The starting design is a nanobody against a DUF2116 family Zn-ribbon domain-containing protein from Flavihumibacter. Every structure and binding effect described here is computed, not measured.

Target: METDKRYCLWCNALLKGRIDKKFCDDSCRNAFNNRRTGDEYNQVRNINHALVRNRRILATTLASGEDSKKVSREILLEQGFQFKYFTQYLSNDPLGPLCFCYDYGYIPLPDEYYLVVRKK

Starting nanobody: EVKLVESGGGLVQPGGSLRLSCAASGFAFEYFYMGWYRQTPGKQRDLVADINPNGATNYGDSVKGRFTISRDNTKNTVYLQMNSLKPEDTAVYYCARGIKGGGDWDFYWGQGTQVTVSS

Modelled complex:
Amino acid sequence: METDKRYCLWCNALLKGRIDKKFCDDSCRNAFNNRRTGDEYNQVRNINHALVRNRRILATTLASGEDSKKVSREILLEQGFQFKYFTQYLSNDPLGPLCFCYDYGYIPLPDEYYLVVRKK
Amino acid sequence: EVKLVESGGGLVQPGGSLRLSCAASGFAFEYFYMGWYRQTPGKQRDLVADINPNGATNYGDSVKGRFTISRDNTKNTVYLQMNSLKPEDTAVYYCARGIKGGGDWDFYWGQGTQVTVSS
């Protein structure tokens, strides 16, 4: 049976020395940790941006002062709306969930329409 | 499945009172405009009263001061209290859920309940 070979987690170079060594040096360790932290931040930031964009689209739909407004799925998609990102949902069988992006919501209607509402 | 079920109609003498109820199901009731409309044979459905999600009301001219619309969001029910009834109030009364899009109204209608005001 071959002994296990160990490789640097950052650069994939063959590691020498102690069995518990994970990186070639501090430079590789720092690069690995910095990239992982940066990737996590970007994921959170991108989701937050989508939620803010969704809220703005819904708010703009009601800017004429209406309590609620029917809009097509296509119009929302053209504005960059991302239906999978919301902060809260409520069951609304059989039409599907009533979803909110903070203080604005969207309720599914027949024929690929939605009712945009302000949260009460 | 969206349902609107009206009840409380019937025969009443002039000057009498009735209370109509509309039980709603299958949608998030509290976020919708709700209303009562009435129709006599051969005519269009006329607005009687409506109520927005925030409780603001609007009435047809012929019923102002006599009819009161209200809603109970915990029971998903809208009501029409009809006082001082007149023979001209005789009609089929329909509960409606309203959706406003681009200046037009799109309504979902109940089956209606008959109100007859006669001696």

Numbering is sequential along each chain, not an antibody scheme, and residues are the nanobody's unless marked as the target's.

The nanobody sits mainly on the target's strands. In CDR1, Y31 lies against target F100, I107, V117 and K120, and F32 against target L109 and L115. In CDR2, N52 and P53 meet target D67. CDR3 holds target K70 through I99 packing, a D106 salt bridge and a main-chain hydrogen bond from K100. This design is the first baseline, and mutations carry forward only when a mutant outranks the baseline.

## G26T/Y31G

G26 grazes target D93 and L95, while Y31 covers the hydrophobic patch around target V117. The mutant ranks worse and has no reliable pose. Removing the ring probably leaves that patch uncovered, though the threonine may contribute.

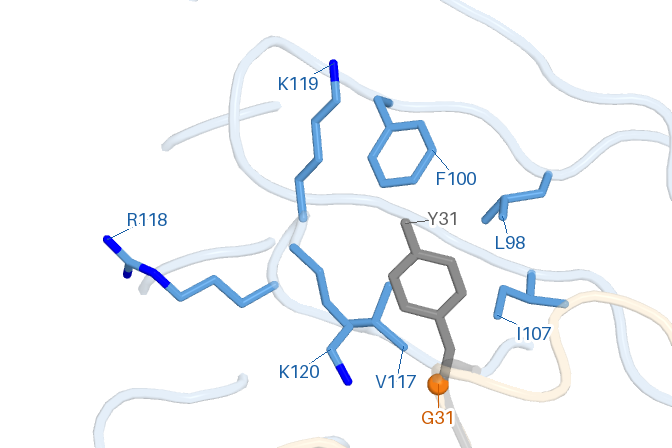
Y31G overlaid on the baseline pose, with the old side chain gray, the new residue orange, and target residues including F100, I107 and V117 blue. Each close-up shows one of several predicted models, with close polar atoms joined by dashes; the text counts only contacts that most of the models share.

## F32L/I99D

F32 and I99 share target L109, and reach target L115 and K70 respectively. Predicted binding is weaker, and the placement is uncertain. A carboxylate beside leucine may be costly, even with a lysine nearby.

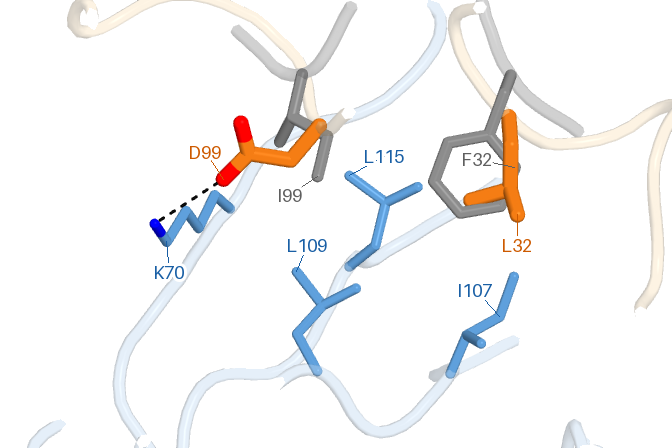
I99D and F32L beside target K70, I107, L109 and L115.

## Y31W/D106N

Y31 occupies the hydrophobic patch, and D106 pairs with target K70. These mutations are expected to reduce affinity. No dependable pose emerges, and either the bulkier ring or the missing charge could be responsible.

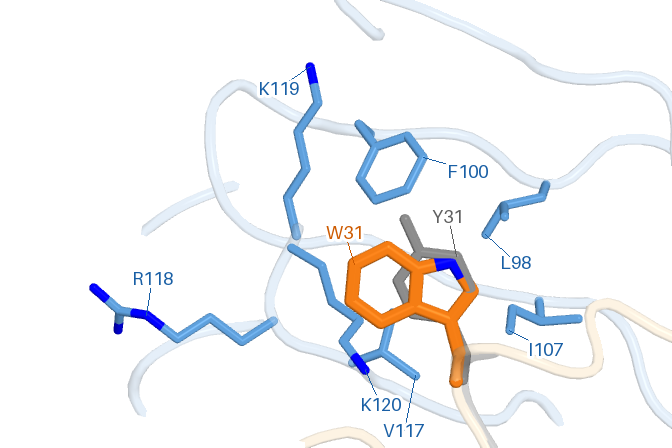
Y31W overlaid on the baseline pose near target F100, I107, V117 and K120.

## A28P/N54S

A28 brushes target N92 and I107, and N54 skims target D67 and K120. The pair is predicted to stabilize the complex and becomes part of the baseline. P28 now rests against target I107, while S54 only grazes target K120. Proline plausibly adds nonpolar contact and stiffens CDR1, but its effect cannot be separated from the serine's.

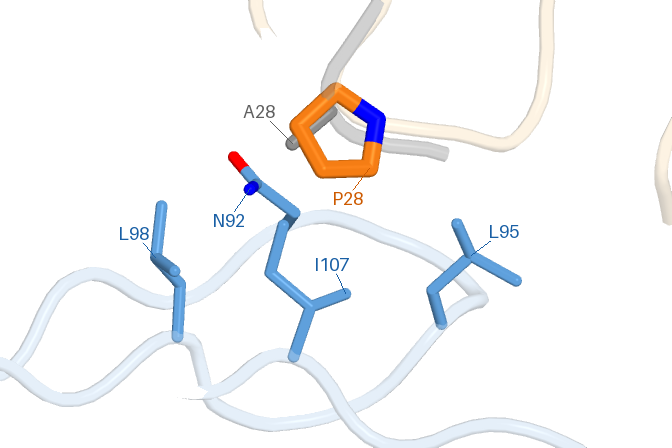
A28P with target N92, L95, L98 and I107.

## I99L/G101A

In CDR3, I99 contacts target K70 and L109, and G101 just reaches that lysine. This mutant is expected to be a weaker binder. L99 keeps both partners and adds target L115, and A101 settles against target K70, so the contacts do not explain the loss.

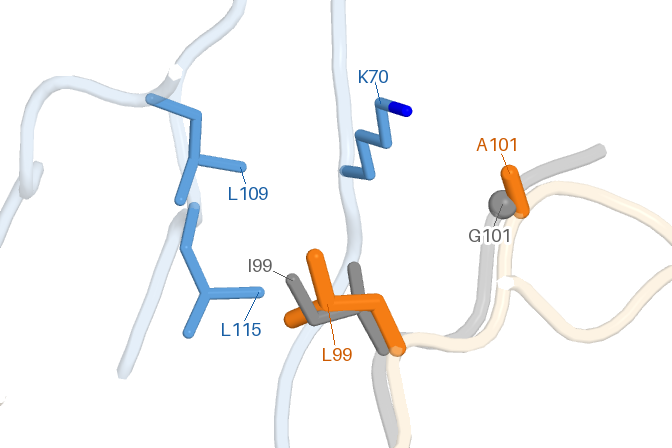
I99L and G101A beside target K70, L109 and L115.

## F32M/P53V

In this baseline F32 leans on target L115, and the P53 backbone hydrogen-bonds to target K120. Predicted binding is far weaker, with no clear pose. Replacing two rigid rings may loosen both loops.

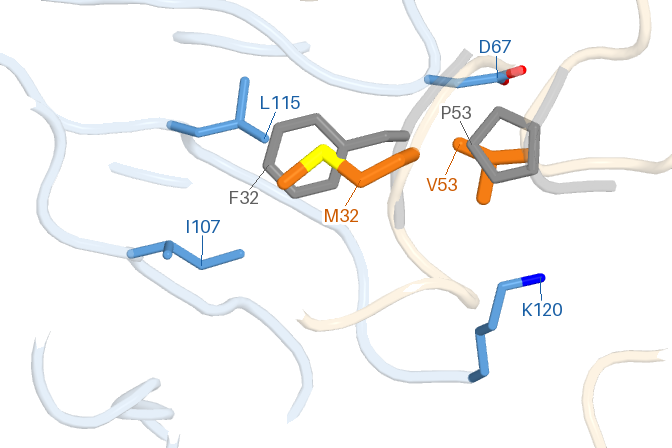
P53V and F32M with target D67, I107, L115 and K120.

## P28A/S54T

P28 touches target I107, and S54 lies at the edge of target K120. The mutant ranks far worse and cannot be placed reliably. Since the starting design docks with A28, the branched threonine may share the blame with the lost proline.

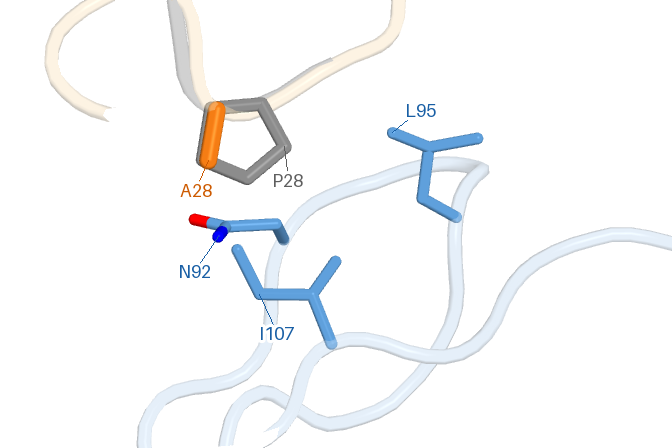
P28A overlaid on the baseline pose near target N92, L95 and I107.

## G26M/Y31W

G26 has no steady partner here, whereas Y31 spans target F100, I107, V117 and K120. The mutations are predicted to destabilize the complex. M26 reaches target P94 and W31 adds target L98 and K119, but P53 loses its backbone hydrogen bond to target K120. The larger ring may gain surface by displacing its neighbours.

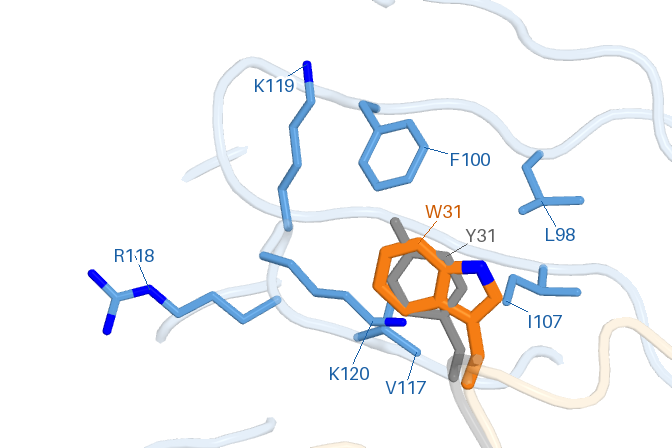
Y31W among target L98, F100, I107, V117, K119 and K120.

## S54Q/D106Q

S54 makes glancing contact with target K120, and D106 forms the salt bridge to target K70. The two glutamines are expected to reduce affinity sharply. The pose is unresolved, but a neutral amide is probably a poor substitute for the charge pair.

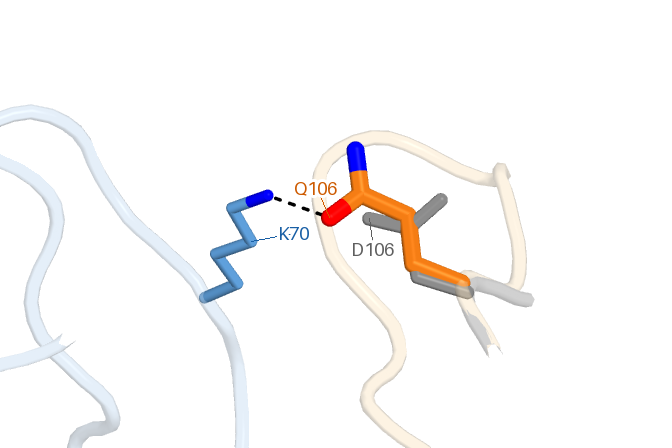
D106Q beside target K70.

## Y31M/D106K

Y31 supplies the ring on the hydrophobic patch, and D106 the charge opposite target K70. A much weaker binder is expected, and no orientation is convincing. Lysine facing lysine should repel, and methionine lacks tyrosine's flat face.

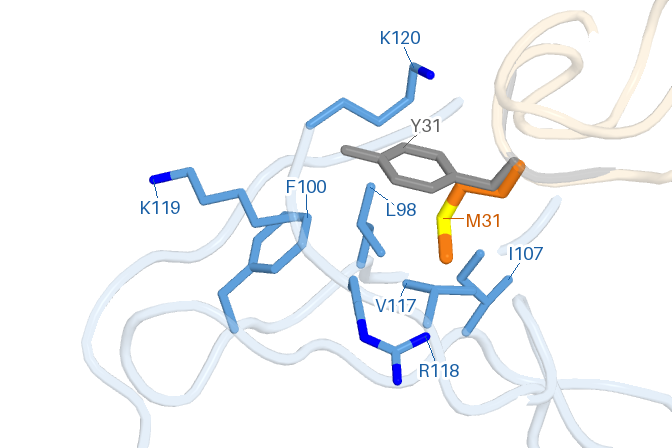
Y31M overlaid on the baseline pose near target F100, I107, V117 and K120.

## N52D/I99L

N52 hydrogen-bonds to target D67, and I99 lies against target K70 and L109. This combination ranks far worse, without a trustworthy pose. I99L/G101A still docked, which points to repulsion between D52 and target D67 as a likely added cost.

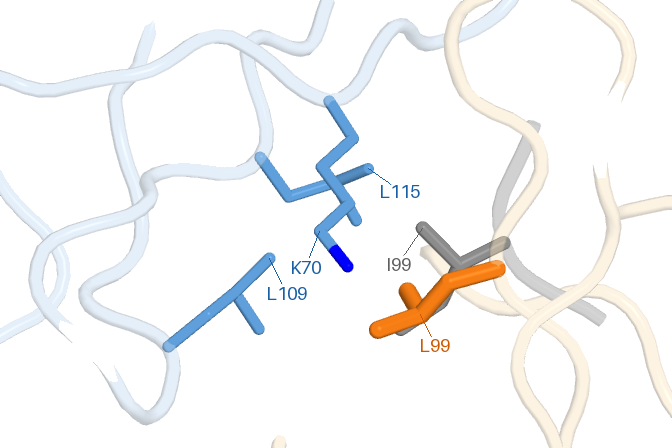
I99L with target K70, L109 and L115.

## F27M/Y31L

F27 makes no lasting target contact, while Y31 sits on the hydrophobic patch. Predicted binding is much weaker and the geometry unclear. Leucine may cover too little of the patch, and F27 may help shape CDR1.

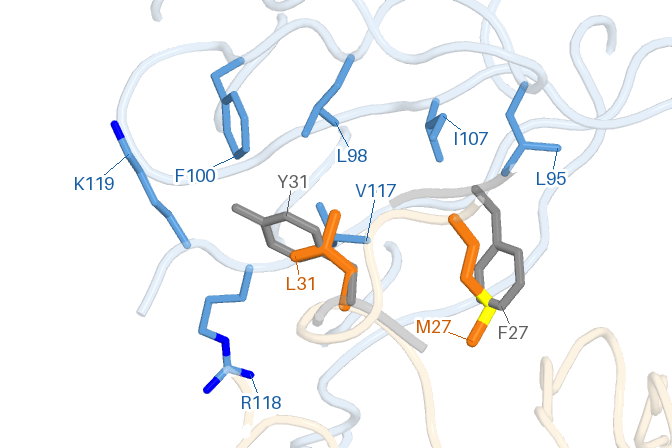
Y31L and F27M near target L95, L98, F100, I107 and V117.

## Y31F/I99N

Y31 reaches across the patch to target K120, and I99 meets target K70 and L109. The pair is predicted to destabilize the complex greatly, leaving no settled pose. Polar asparagine probably suits the leucine contact poorly, though losing the tyrosine hydroxyl could also matter.

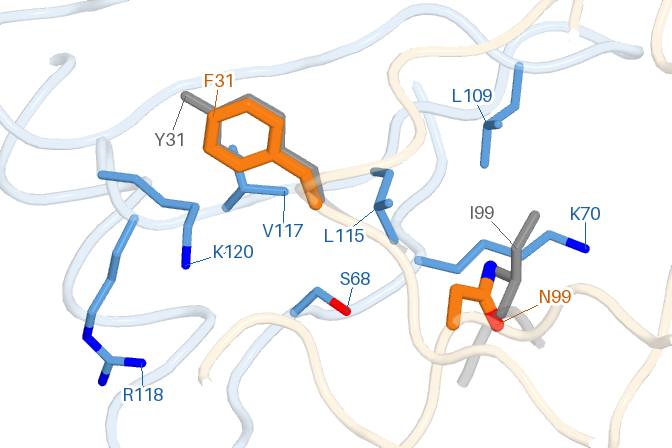
Y31F and I99N overlaid on the baseline pose near target S68, K70, L109, V117 and K120.

## P28G/A56S

P28 rests on target I107, and A56 in CDR2 has no regular partner. The mutant ranks far worse, and its placement is doubtful. Glycine likely gives up both packing and loop rigidity.

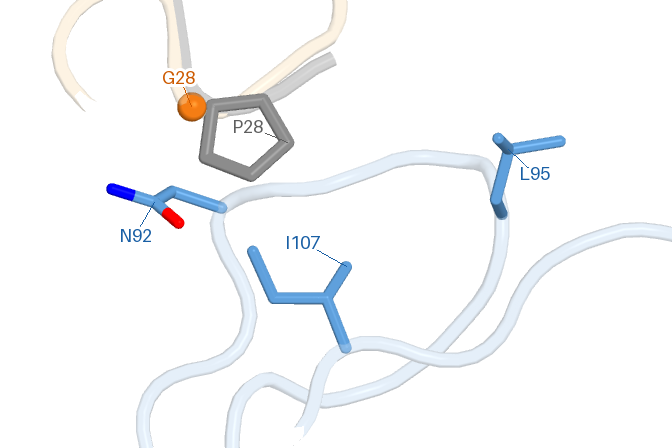
P28G with target N92, L95 and I107.

## G26A/F27R

Neither G26 nor F27 touches the target consistently. Mutating them is expected to reduce affinity. A26 gains no steady contact and R27 only brushes target D93, so the interface offers no clear explanation.

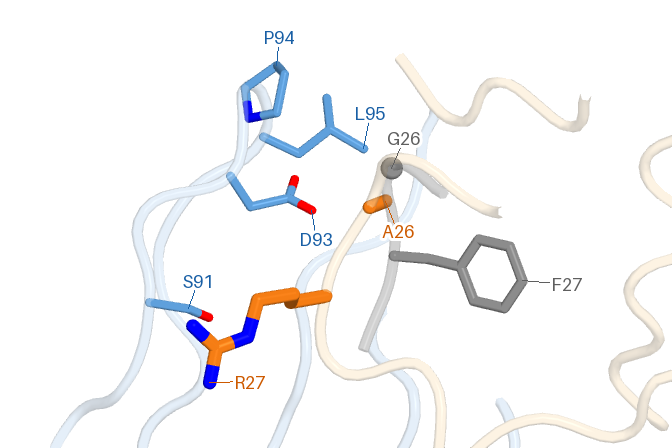
F27R and G26A beside target S91, D93, P94 and L95.

## P53D/S54N

The P53 backbone bonds to target K120, which S54 grazes. Predicted binding is far weaker, with no credible pose. N54 was present in the starting design, so suspicion falls more on D53, which frees the backbone and brings negative charge near target D67.

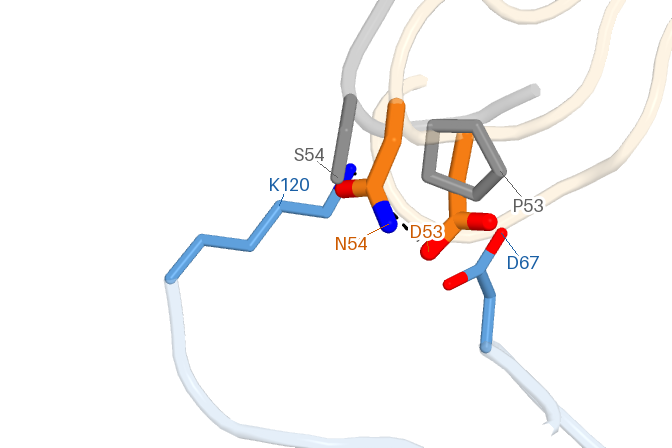
P53D and S54N with target D67 and K120.

## P28T/F107I

P28 contacts target I107, while the nanobody's own F107, in CDR3, has no steady target contact. The mutant is expected to be a far weaker binder. Its pose is uncertain, and altered shape in either loop could be the cause.

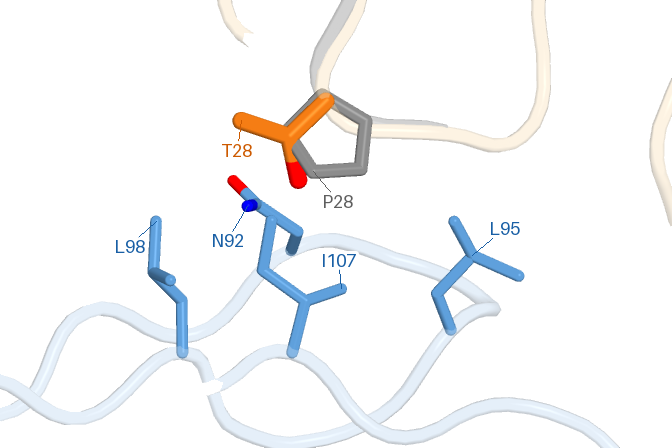
P28T overlaid on the baseline pose near target N92, L95, L98 and I107.

## P28R/F107Y

Again P28 starts against target I107, and F107 without a steady partner. These mutations are expected to enhance affinity greatly, and both join the baseline. R28 stretches along target L95, L98 and I107 and hydrogen-bonds to the backbone of target G96. Arginine seems to fit because its long aliphatic stem covers nonpolar surface while its tip reaches a carbonyl.

Elsewhere, new hydrogen bonds join the Y31 backbone to target S68, Y33 to the backbone of target D67, and the S54 backbone to that same aspartate. Y31 leaves target F100, and N52 loses its bond to target D67. Y107 makes no steady contact, but an indirect contribution remains possible.

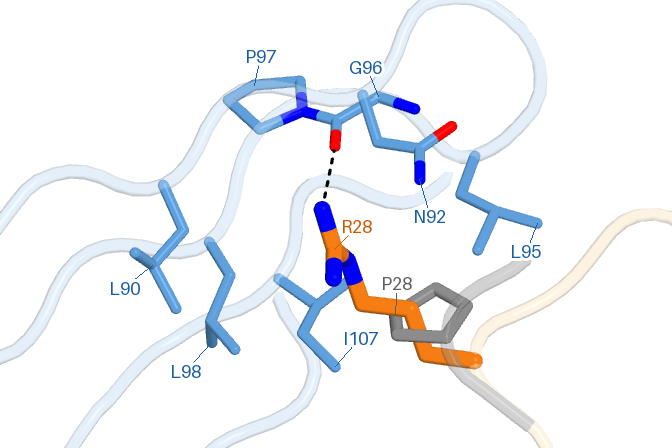
P28R among target L90, N92, L95, G96, L98 and I107.

## S54A/I99R

S54 now hydrogen-bonds to target D67 through both backbone and side chain, and I99 still meets target K70 and L109. The mutant ranks far worse and lacks a reliable pose. Alanine removes the hydroxyl, and arginine probably puts unwelcome positive charge beside target K70.

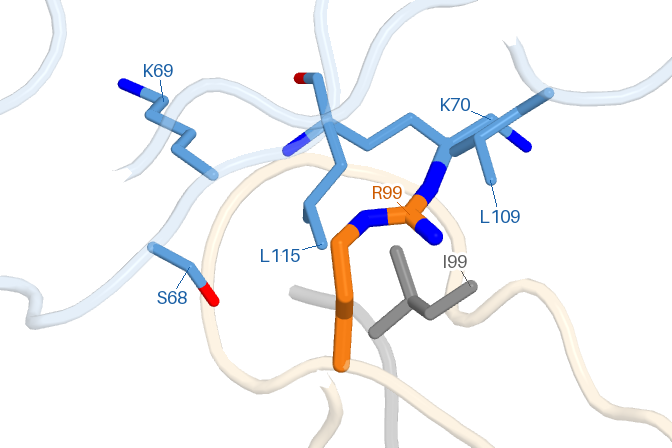
I99R with target S68, K69, K70, L109 and L115.

## What the predictions favor

The best design is the start plus A28R/N54S/F107Y. It ranks far better than the start, and its interface is predicted with moderate confidence.

Final nanobody: EVKLVESGGGLVQPGGSLRLSCAASGFRFEYFYMGWYRQTPGKQRDLVADINPSGATNYGDSVKGRFTISRDNTKNTVYLQMNSLKPEDTAVYYCARGIKGGGDWDYYWGQGTQVTVSS

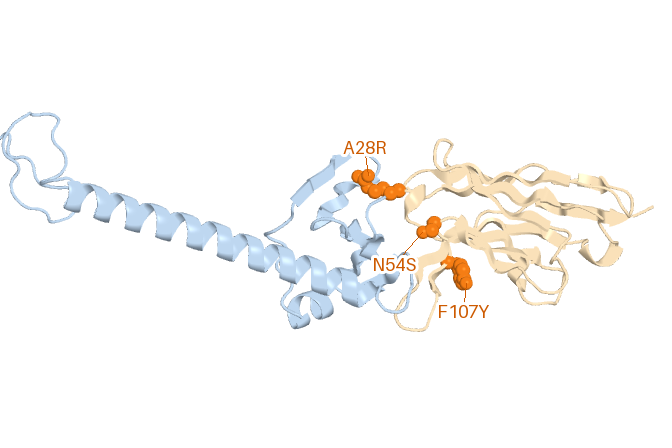
The final complex, with the target pale blue, the nanobody pale orange and side chains differing from the start as orange spheres.

Because mutations came in pairs, preferences at single positions are inferences. In CDR1, the predictions favor a long side chain with a hydrogen-bond donor at 28, as arginine provides against target L95, G96, L98 and I107. They also favor tyrosine at 31 over target I107 and V117, phenylalanine at 32 on target L115, and Y33 bonded to target D67. CDR2 does best with proline at 53 and a small serine at 54, both meeting that aspartate. Around target K70, the preferred arrangement is isoleucine at 99, aspartate at 106 and the backbone of K100, whose side chain pairs with target E66.

The predictions disfavor acidic residues near target D67, positive charge near target K70, a neutral residue at 106, polar residues at 99, and replacing the rings at 31 and 32. Extra contact alone is not enough: mutants with W31 or L99 can touch more of the target and still rank worse.